# Minibinder variants against a TIGR02301 family protein

The target was a TIGR02301 family protein from Hyphomicrobiales, possibly a single domain of it. Its binding site was a largely helical surface where nonpolar side chains lay among charged and polar ones.

Target sequence: MAFWLGILPPALSAQDAPYEGKMLRIAEVLGSLHYLRNLCGETSNEWRERMDAIIAAEKPDEAERLRLVSSFNHGYRAFSDNYVRCTPSALAAIDRYMKEGESLSNELISRYGN

Starting minibinder, 72 residues: MTLEELKEVVEELERIASAASEKGNRKPEPVFLWAKFLAAKLAFKKEREGSVSEEEVEETYRKIMKKYRSVQ

In silico complex, binder last:
């Protein structure tokens, strides 16, 4: 009875993300930026407003809308639980997330501009 | 040009595209999301370093306009 020798699965996410997957990651990035930018001196709703604009533009069905909102909230909580001061680590994270958001949105341009 | 002028250009281009999309029943282009991330990076740099050069802003403007025209 040796059939439970663990086969560790390889990383299953090596594929290009579909349009929805990239948009969900963008929503998560916006949520993280919403918390971190307010922590680090930008007191604004700009990042939340950008999420609202995406929803208005994409006009997702209810299930997709809830996934987008959930991703945004997940990105926010990823930092709000443990980041209480604007540290160099928080500033580095902001820089990284802005670069990721730029990259993801640039990838969507080729798909959306068909 | 200034960073604020760049932000205004991006918003105006998005407004114009949205009006045209309304007539053609098309969604706003991802190019404006991308352009807003570029502008946000310059704003963050300005906040941390006290300024951004006119050259950086102009380079960003040219990059945005080139991309916008390529998706027309």
């Amino acid at each position: 009875m040796a059939f439970w020798l663990g086969i560790l699965p390889p990383a299953l996410s090596a594929q290009d993300a579909p349009y929805e997957g990239k948009m969900l990651r963008i929503a998560e990035v916006l949520g993280s930026l919403h918390y971190l930018r307010n922590l680090c001196g930008e007191t604004s709703n700009e990042w939340r407003e950008r999420m609202d604009a995406i929803i208005a533009a994409e006009k997702p069905d209810e299930a997709e809308r809830l996934r987008l909102v959930s991703s945004f909230n997940h990105g926010y909580r990823a930092f709000s639980d443990n980041y209480v001061r604007c540290t160099p680590s928080a500033l580095a994270a902001i820089d990284r997330y802005m670069k990721e958001g730029e990259s993801l949105s640039n990838e969507l341009i080729s798909r959306y501009g068909n | 040009m200034t960073l604020e002028e760049l932000k205004e250009v991006v918003e105006e281009l998005e407004r114009i595209a949205s009006a045209a999309s309304e007539k053609g029943n098309r969604k706003p282009e991802p190019v404006f999301l991308w352009a807003k991330f570029l502008a946000a990076k310059l704003a963050f740099k300005k906040e941390r370093e006290g300024s951004v050069s006119e050259e950086e802003v102009e380079e960003t403007y040219r990059k945005i306009m080139k991309k916008y025209r390529s998706v027309q």

All structures here were computed, and every verdict on binding was a prediction drawn from the modeled interface, not a measurement.

In the starting model, binder helix 2 made most of the contacts. Its L33, W34, F37 and F44 lay along a stretch of the target that included I26, W47, M98 and I109, while binder K41 and E47 formed salt bridges with target E102 and R37, respectively. Binder helix 3 reached target N106 and I109 through K67. Each mutant was made from, and compared with, the best design up to that point, called the baseline.

## Helix 2 and the surface around target W47

K27->H, F37->M, F44->H and R48->P together — predicted call: far worse. In the baseline, binder K27 rested on target Y112, binder F37 sat among target V29, L30, W47, G101 and E102, and binder F44 covered a patch around target I94 and M98. The mutant could not be placed reliably on the target. It had lost aromatic packing groups and acquired a proline, which tends to disrupt helices, but no single mutation could be blamed.

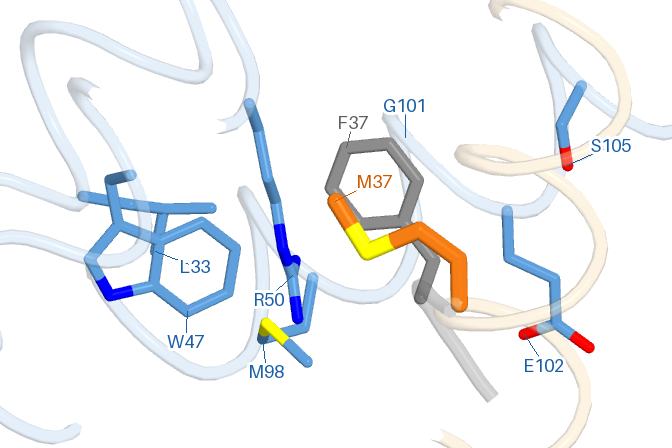
Binder F37->M near target W47, M98 and E102, with the old side chain in gray, the new one in orange and target residues in blue. Only one of the repeated predictions is pictured each time, with dashes for its possible hydrogen bonds; the text counts only contacts that most of the models share.

Binding-wise, the mutant carrying K27->L, P30->Q, F37->N and E47->M was predicted to be severely impaired. Besides changing binder K27 and F37 again, it replaced P30, which had lain against target L108, I109 and Y112, and removed the charge that paired with target R37. No dependable binding mode emerged. A polar asparagine seemed a poor match for the nonpolar surroundings of position 37, although its effect was not isolated.

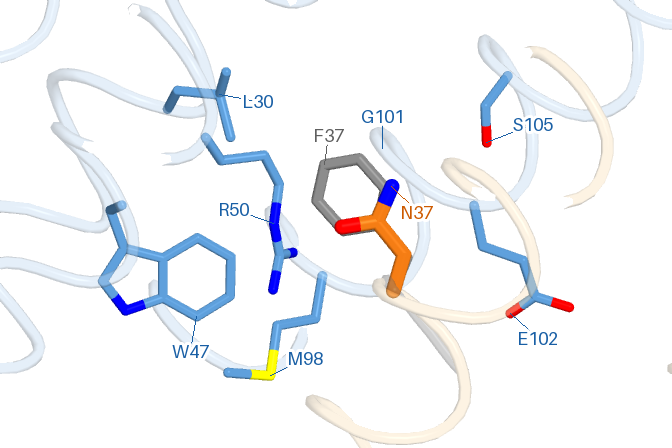
Binder F37->N, overlaid on the baseline pose, with target L30, W47 and M98.

The F37->S mutant's predicted grip on the target was much looser than before. This mutation alone left the model without a trustworthy pose. Serine is small and polar, and probably could not fill the space that the phenyl ring had occupied beside target V29, L30 and W47. The starting design remained the baseline.

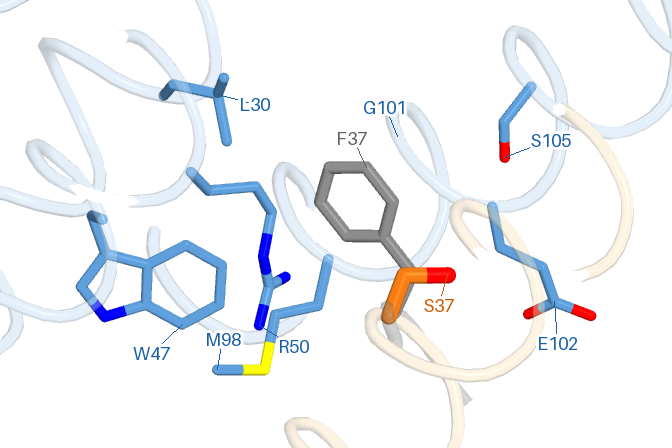
Binder F37->S, overlaid on the baseline pose, with target L30, W47 and G101.

## The edges near target I109 and R37

For V71->L, the computed call was no difference. On binder helix 3, valine had only grazed target I109, whereas the longer leucine packed against it. Elsewhere, binder E14 gained a salt bridge with target R50, binder E29 came close to the like-charged target E58, and binder L33 traded target S105 for M23. These shifts brought no net predicted benefit, and the mutation was not kept.

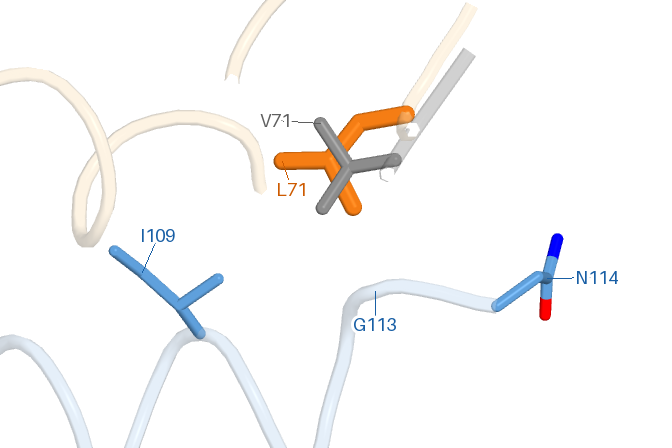
Binder V71->L beside target I109, G113 and N114.

Predicted binding was essentially unchanged in the mutant combining V31->F, A40->G, E47->Y and V71->A. Binder F31 still packed on target I109, and binder A71 only brushed target N114. Binder G40 gave up alanine's packing on target W47 and M98 and made a backbone hydrogen bond to target R37.

In place of the salt bridge, binder Y47 lay against target C40, G41 and E42 and hydrogen-bonded to the backbone of C40 and G41. Binder F44 meanwhile lost contact with target D95 and M98. Gains and losses may have cancelled, and none of these mutations was carried forward.

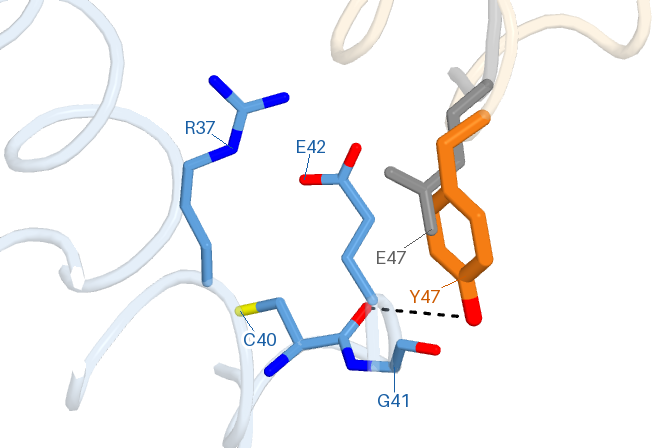
Binder E47->Y beside target R37, C40, G41 and E42.

## Along the binding face of helix 2

With L33->D, the modeled hold on the target was far weaker. The binder's leucine had packed on target I26, I54 and S105, and the mutant had no credible docked arrangement. Aspartate is shorter and charged, so burying it against isoleucines would probably cost both packing and hydration.

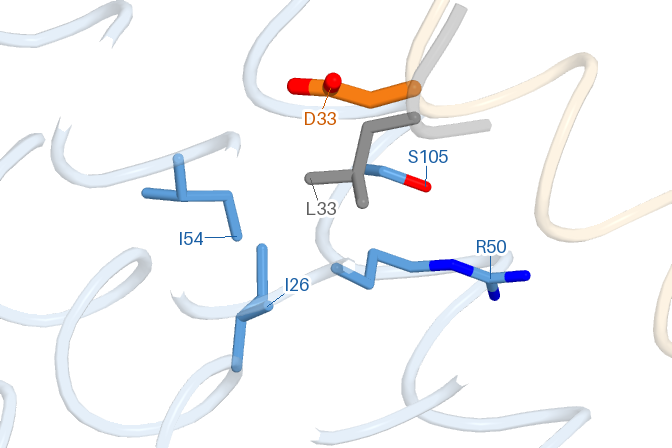
Binder L33->D, overlaid on the baseline pose, with target I26, R50, I54 and S105.

R48->N — predicted call: far worse. Binder R48 had made only glancing contact with target L91 and D95, yet the mutant could not be positioned with any certainty. The contacts did not explain so large an effect. Lost attraction to target D95 and asparagine's weak preference for helices were both possible reasons.

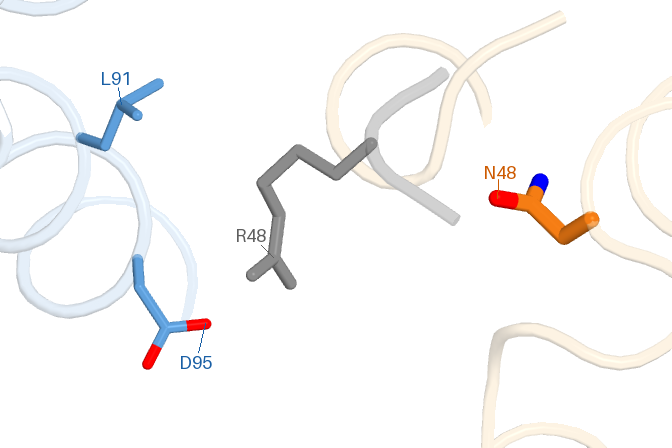
Binder R48->N, overlaid on the baseline pose, with target L91 and D95.

Binding-wise, the W34->Y mutant was predicted to be improved. Tryptophan had packed on target E102, S105, N106 and I109, and tyrosine kept all of these but S105. Binder L33 moved from target S105 to M23, binder F37 reached target I26, and binder V71 met target G113. The smaller ring may have let neighboring side chains settle more closely, while its hydroxyl could suit this partly polar patch. This mutant became the baseline.

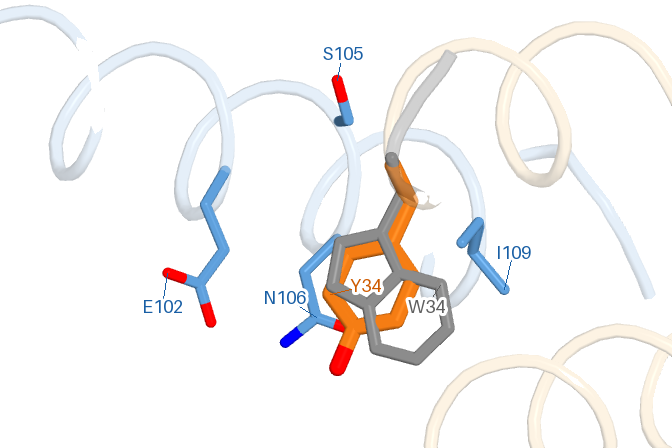
Binder W34->Y against target E102, S105, N106 and I109.

The E47->L mutant's computed grip was much looser than the baseline's. Leucine could not form the glutamate's salt bridge with target R37, and no reliable complex was obtained. Tyrosine had been tolerated here alongside other mutations, so the negative charge did not appear indispensable. The position more plausibly needed some polar interaction, which glutamate and tyrosine could offer and leucine could not.

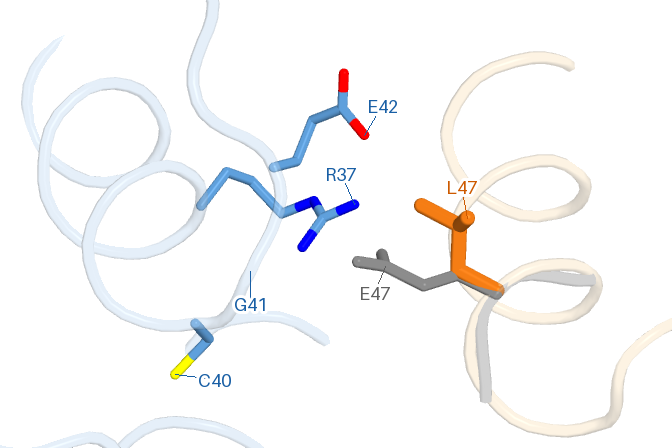
Binder E47->L, overlaid on the baseline pose, with target R37, C40, G41 and E42.

For P30->D, L33->A, Y34->F and E47->R together, the predicted call was far worse. In the baseline, binder P30 touched target L108 and I109, binder L33 touched target M23, I26 and I54, and binder Y34 lay on target E102, N106 and I109. The mutant's placement was too uncertain to read contacts from. It put a charge beside nonpolar residues, shortened a packing side chain, removed a hydroxyl and reversed the charge facing target R37, any of which might have contributed.

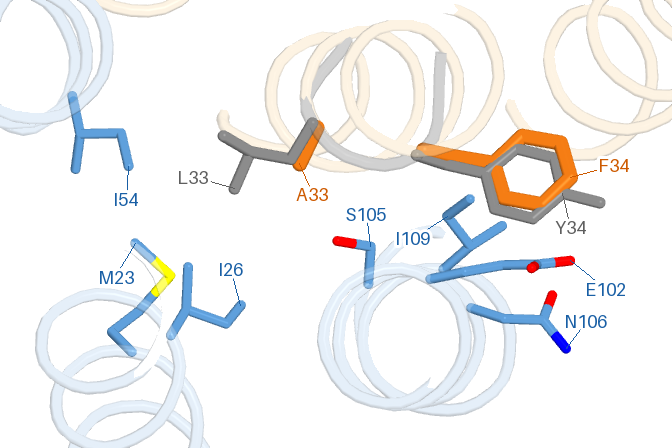
Binder Y34->F and L33->A, overlaid on the baseline pose, with target M23, I26, I54, N106 and I109.

Predicted binding of the F37->V mutant was heavily impaired. The phenylalanine had spanned target I26, V29, L30, W47, G101 and E102, and with valine the model found no convincing fit. Taken with the serine result, this suggested that being nonpolar was not enough. The pocket probably called for the reach and flat face of the ring.

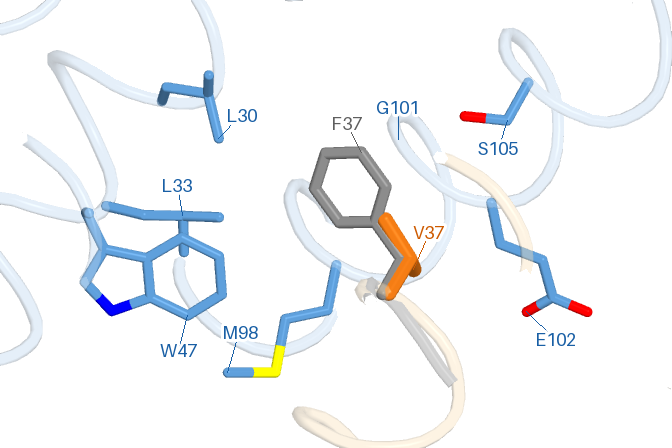
Binder F37->V, overlaid on the baseline pose, with target L30, L33, W47 and M98.

## Helix 1 and the start of helix 2

The E29->L mutant's predicted grip on the target was tighter than before. Glutamate had packed on target A57, while leucine lay against both A57 and E58, and binder S21 also came into contact with target A57. Removing a negative charge near target E58 and adding nonpolar surface offered a likely explanation. The new baseline carried both W34->Y and E29->L.

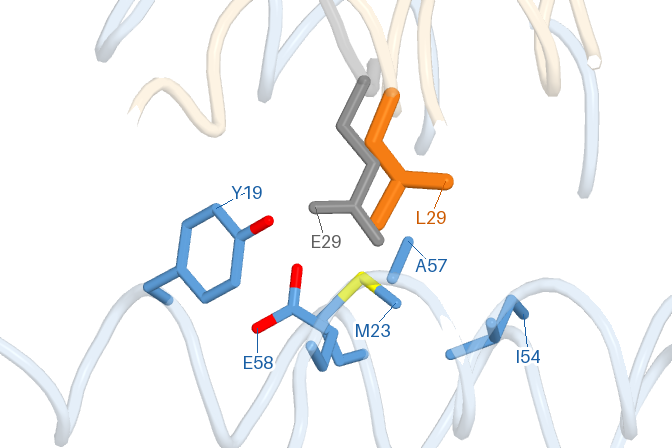
Binder E29->L near target Y19, M23, I54, A57 and E58.

A20->S — computed call: no difference. Neither alanine nor serine at this helix 1 position made a lasting contact with the target, which fitted the neutral result. Binder R26 picked up packing on target E58 without evident benefit, and the mutation was dropped.

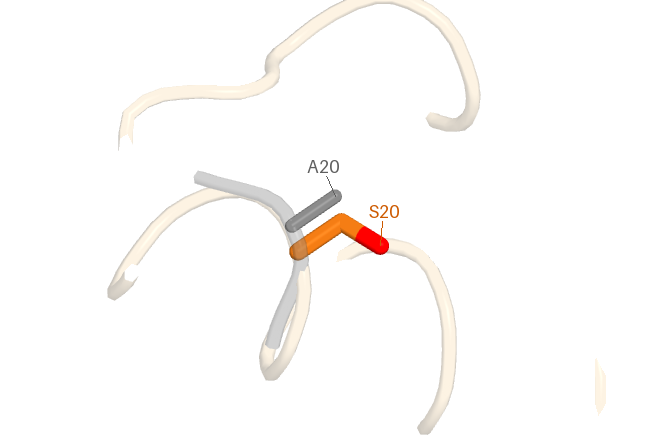
Binder A20->S, with no target residue close enough to be drawn.

## Around target M98 and E102

Binding-wise, the A40->G mutant was about unchanged in the prediction. Alanine's methyl group had packed on target W47 and M98, which glycine hardly reached, and binder P30 lost contact with target I109. The methyl group apparently contributed little overall. The baseline kept alanine.

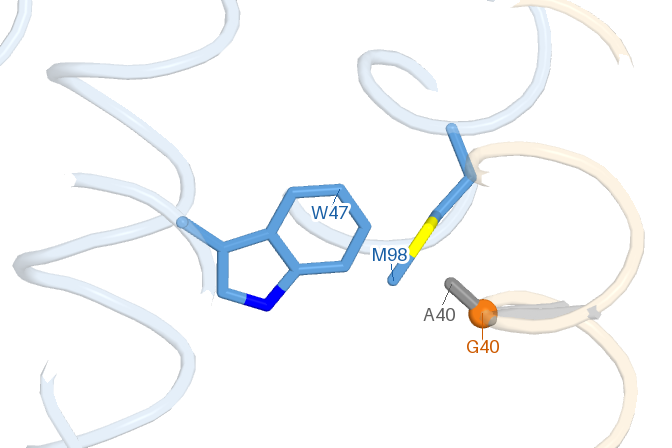
Binder A40->G beside target W47 and M98.

The K63->R mutant's modeled grip was no tighter or looser than before. Lysine on binder helix 3 had no persistent partner on the target, whereas arginine formed a salt bridge with target E102. That glutamate was already paired with binder K41, which may have limited the value of another positive charge. The baseline stayed as it was.

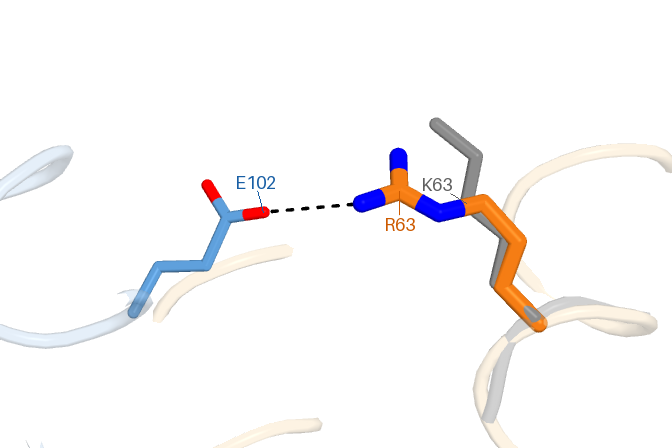
Binder K63->R beside target E102.

For K41->I, the predicted call was no difference. Lysine had packed on target M98 and paired with target E102. Isoleucine lost the salt bridge but lay on target M98 and K99, and binder F37 also gained contact with M98. Extra packing may have made up for the lost charge pair, and the mutation was not retained.

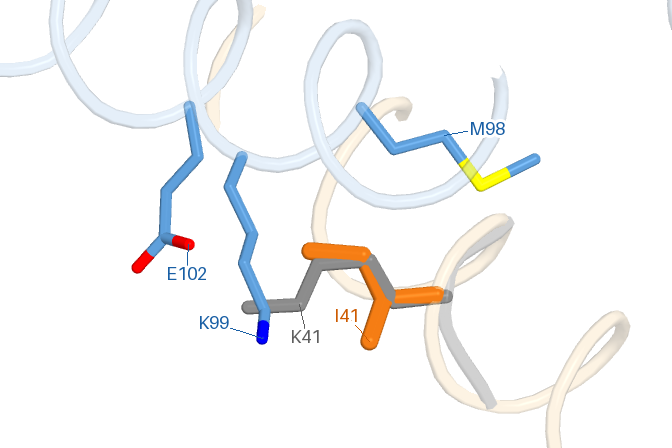
Binder K41->I with target M98, K99 and E102.

The mutant combining S21->G, A40->G, F44->L and K63->R showed improved predicted binding. Binder S21 had packed on target A57 and hydrogen-bonded to its backbone, whereas G21 only skimmed target A57 and K59. Binder G40 again made little contact with target W47 and M98. Binder L44 kept the phenylalanine's contacts with target R37, I94 and M98 but not L91, and binder R63 paired with target E102. Elsewhere, binder R26, L29 and F37 gained packing on target E58, I54 and M98, respectively, while binder P30 lost target I109.

A40->G and K63->R had each been neutral alone, so the gain could have come from S21->G, F44->L or the combination. Smaller side chains perhaps allowed the helices to seat differently. All four mutations entered the baseline.

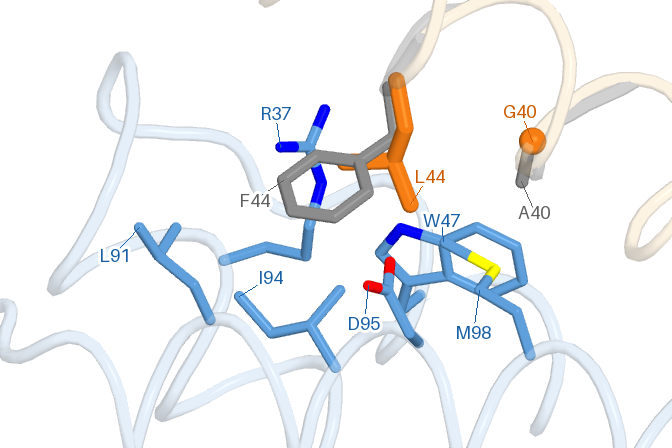
Binder F44->L and A40->G with target R37, W47, L91, I94 and M98.

With P30->L, K41->Q, L44->F and V71->I, the expected grip was neither tighter nor looser. Binder L30 reached target Y19 and I109 as well as L108, and binder Q41 stayed on target M98 while exchanging the salt bridge to E102 for a hydrogen bond. Binder F44 added target L91 and D95, and binder I71 touched target G113 as valine had.

Binder Y34 gained target S105, but binder L33 lost target M23 and I26, and binder F37 lost target M98. More contact at the edges may have been offset by less in the center. These mutations were not kept.

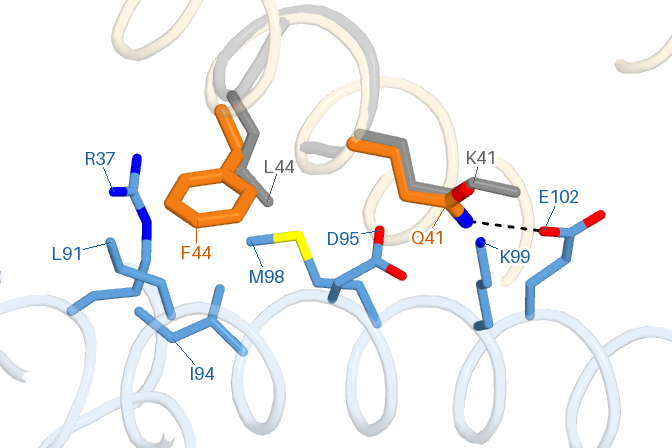
Binder L44->F and K41->Q with target R37, L91, D95, M98 and E102.

## The whole interface

The best design carried S21->G, E29->L, W34->Y, A40->G, F44->L and K63->R, and its predicted binding was far better than that of the start.

Final sequence: MTLEELKEVVEELERIASAAGEKGNRKPLPVFLYAKFLAGKLALKKEREGSVSEEEVEETYRRIMKKYRSVQ

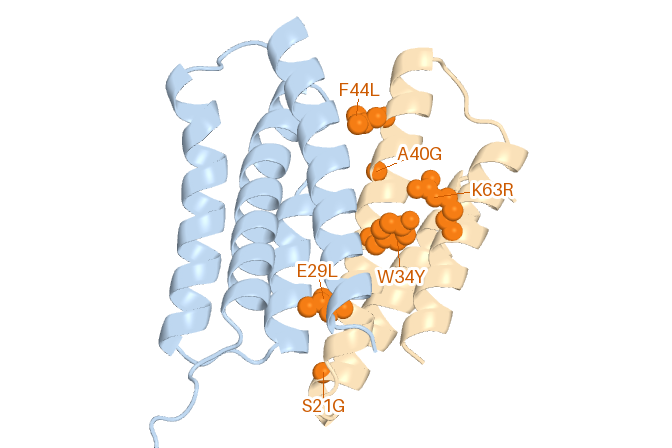
The final complex, with the target in pale blue, the binder in pale orange and side chains that differ from the start as orange spheres.

The predictions favored a binder with a nonpolar center on helix 2. Position 37 did best with a large aromatic ring against target I26, V29, L30, W47 and M98, and binder position 33 with a leucine against target M23, I26 and I54. Beside these, tyrosine was preferred to tryptophan at binder position 34, and leucine to glutamate at position 29, next to target E58. Both leucine and phenylalanine were accommodated at binder position 44, over target I94 and M98, though they were never compared alone.

Toward the far end of helix 2, the predictions favored a polar partner for the target at binder position 47 and arginine at 48. In the final model, E47 and R48 formed salt bridges with target R37 and D95, respectively. Binder positions 20, 40, 41, 63 and 71 were more forgiving, and an added contact there did not by itself improve predicted binding. The changes to avoid were a small side chain at binder position 37, whether polar or not, an acid at 33, a purely aliphatic residue such as leucine at 47, and asparagine in place of arginine at 48.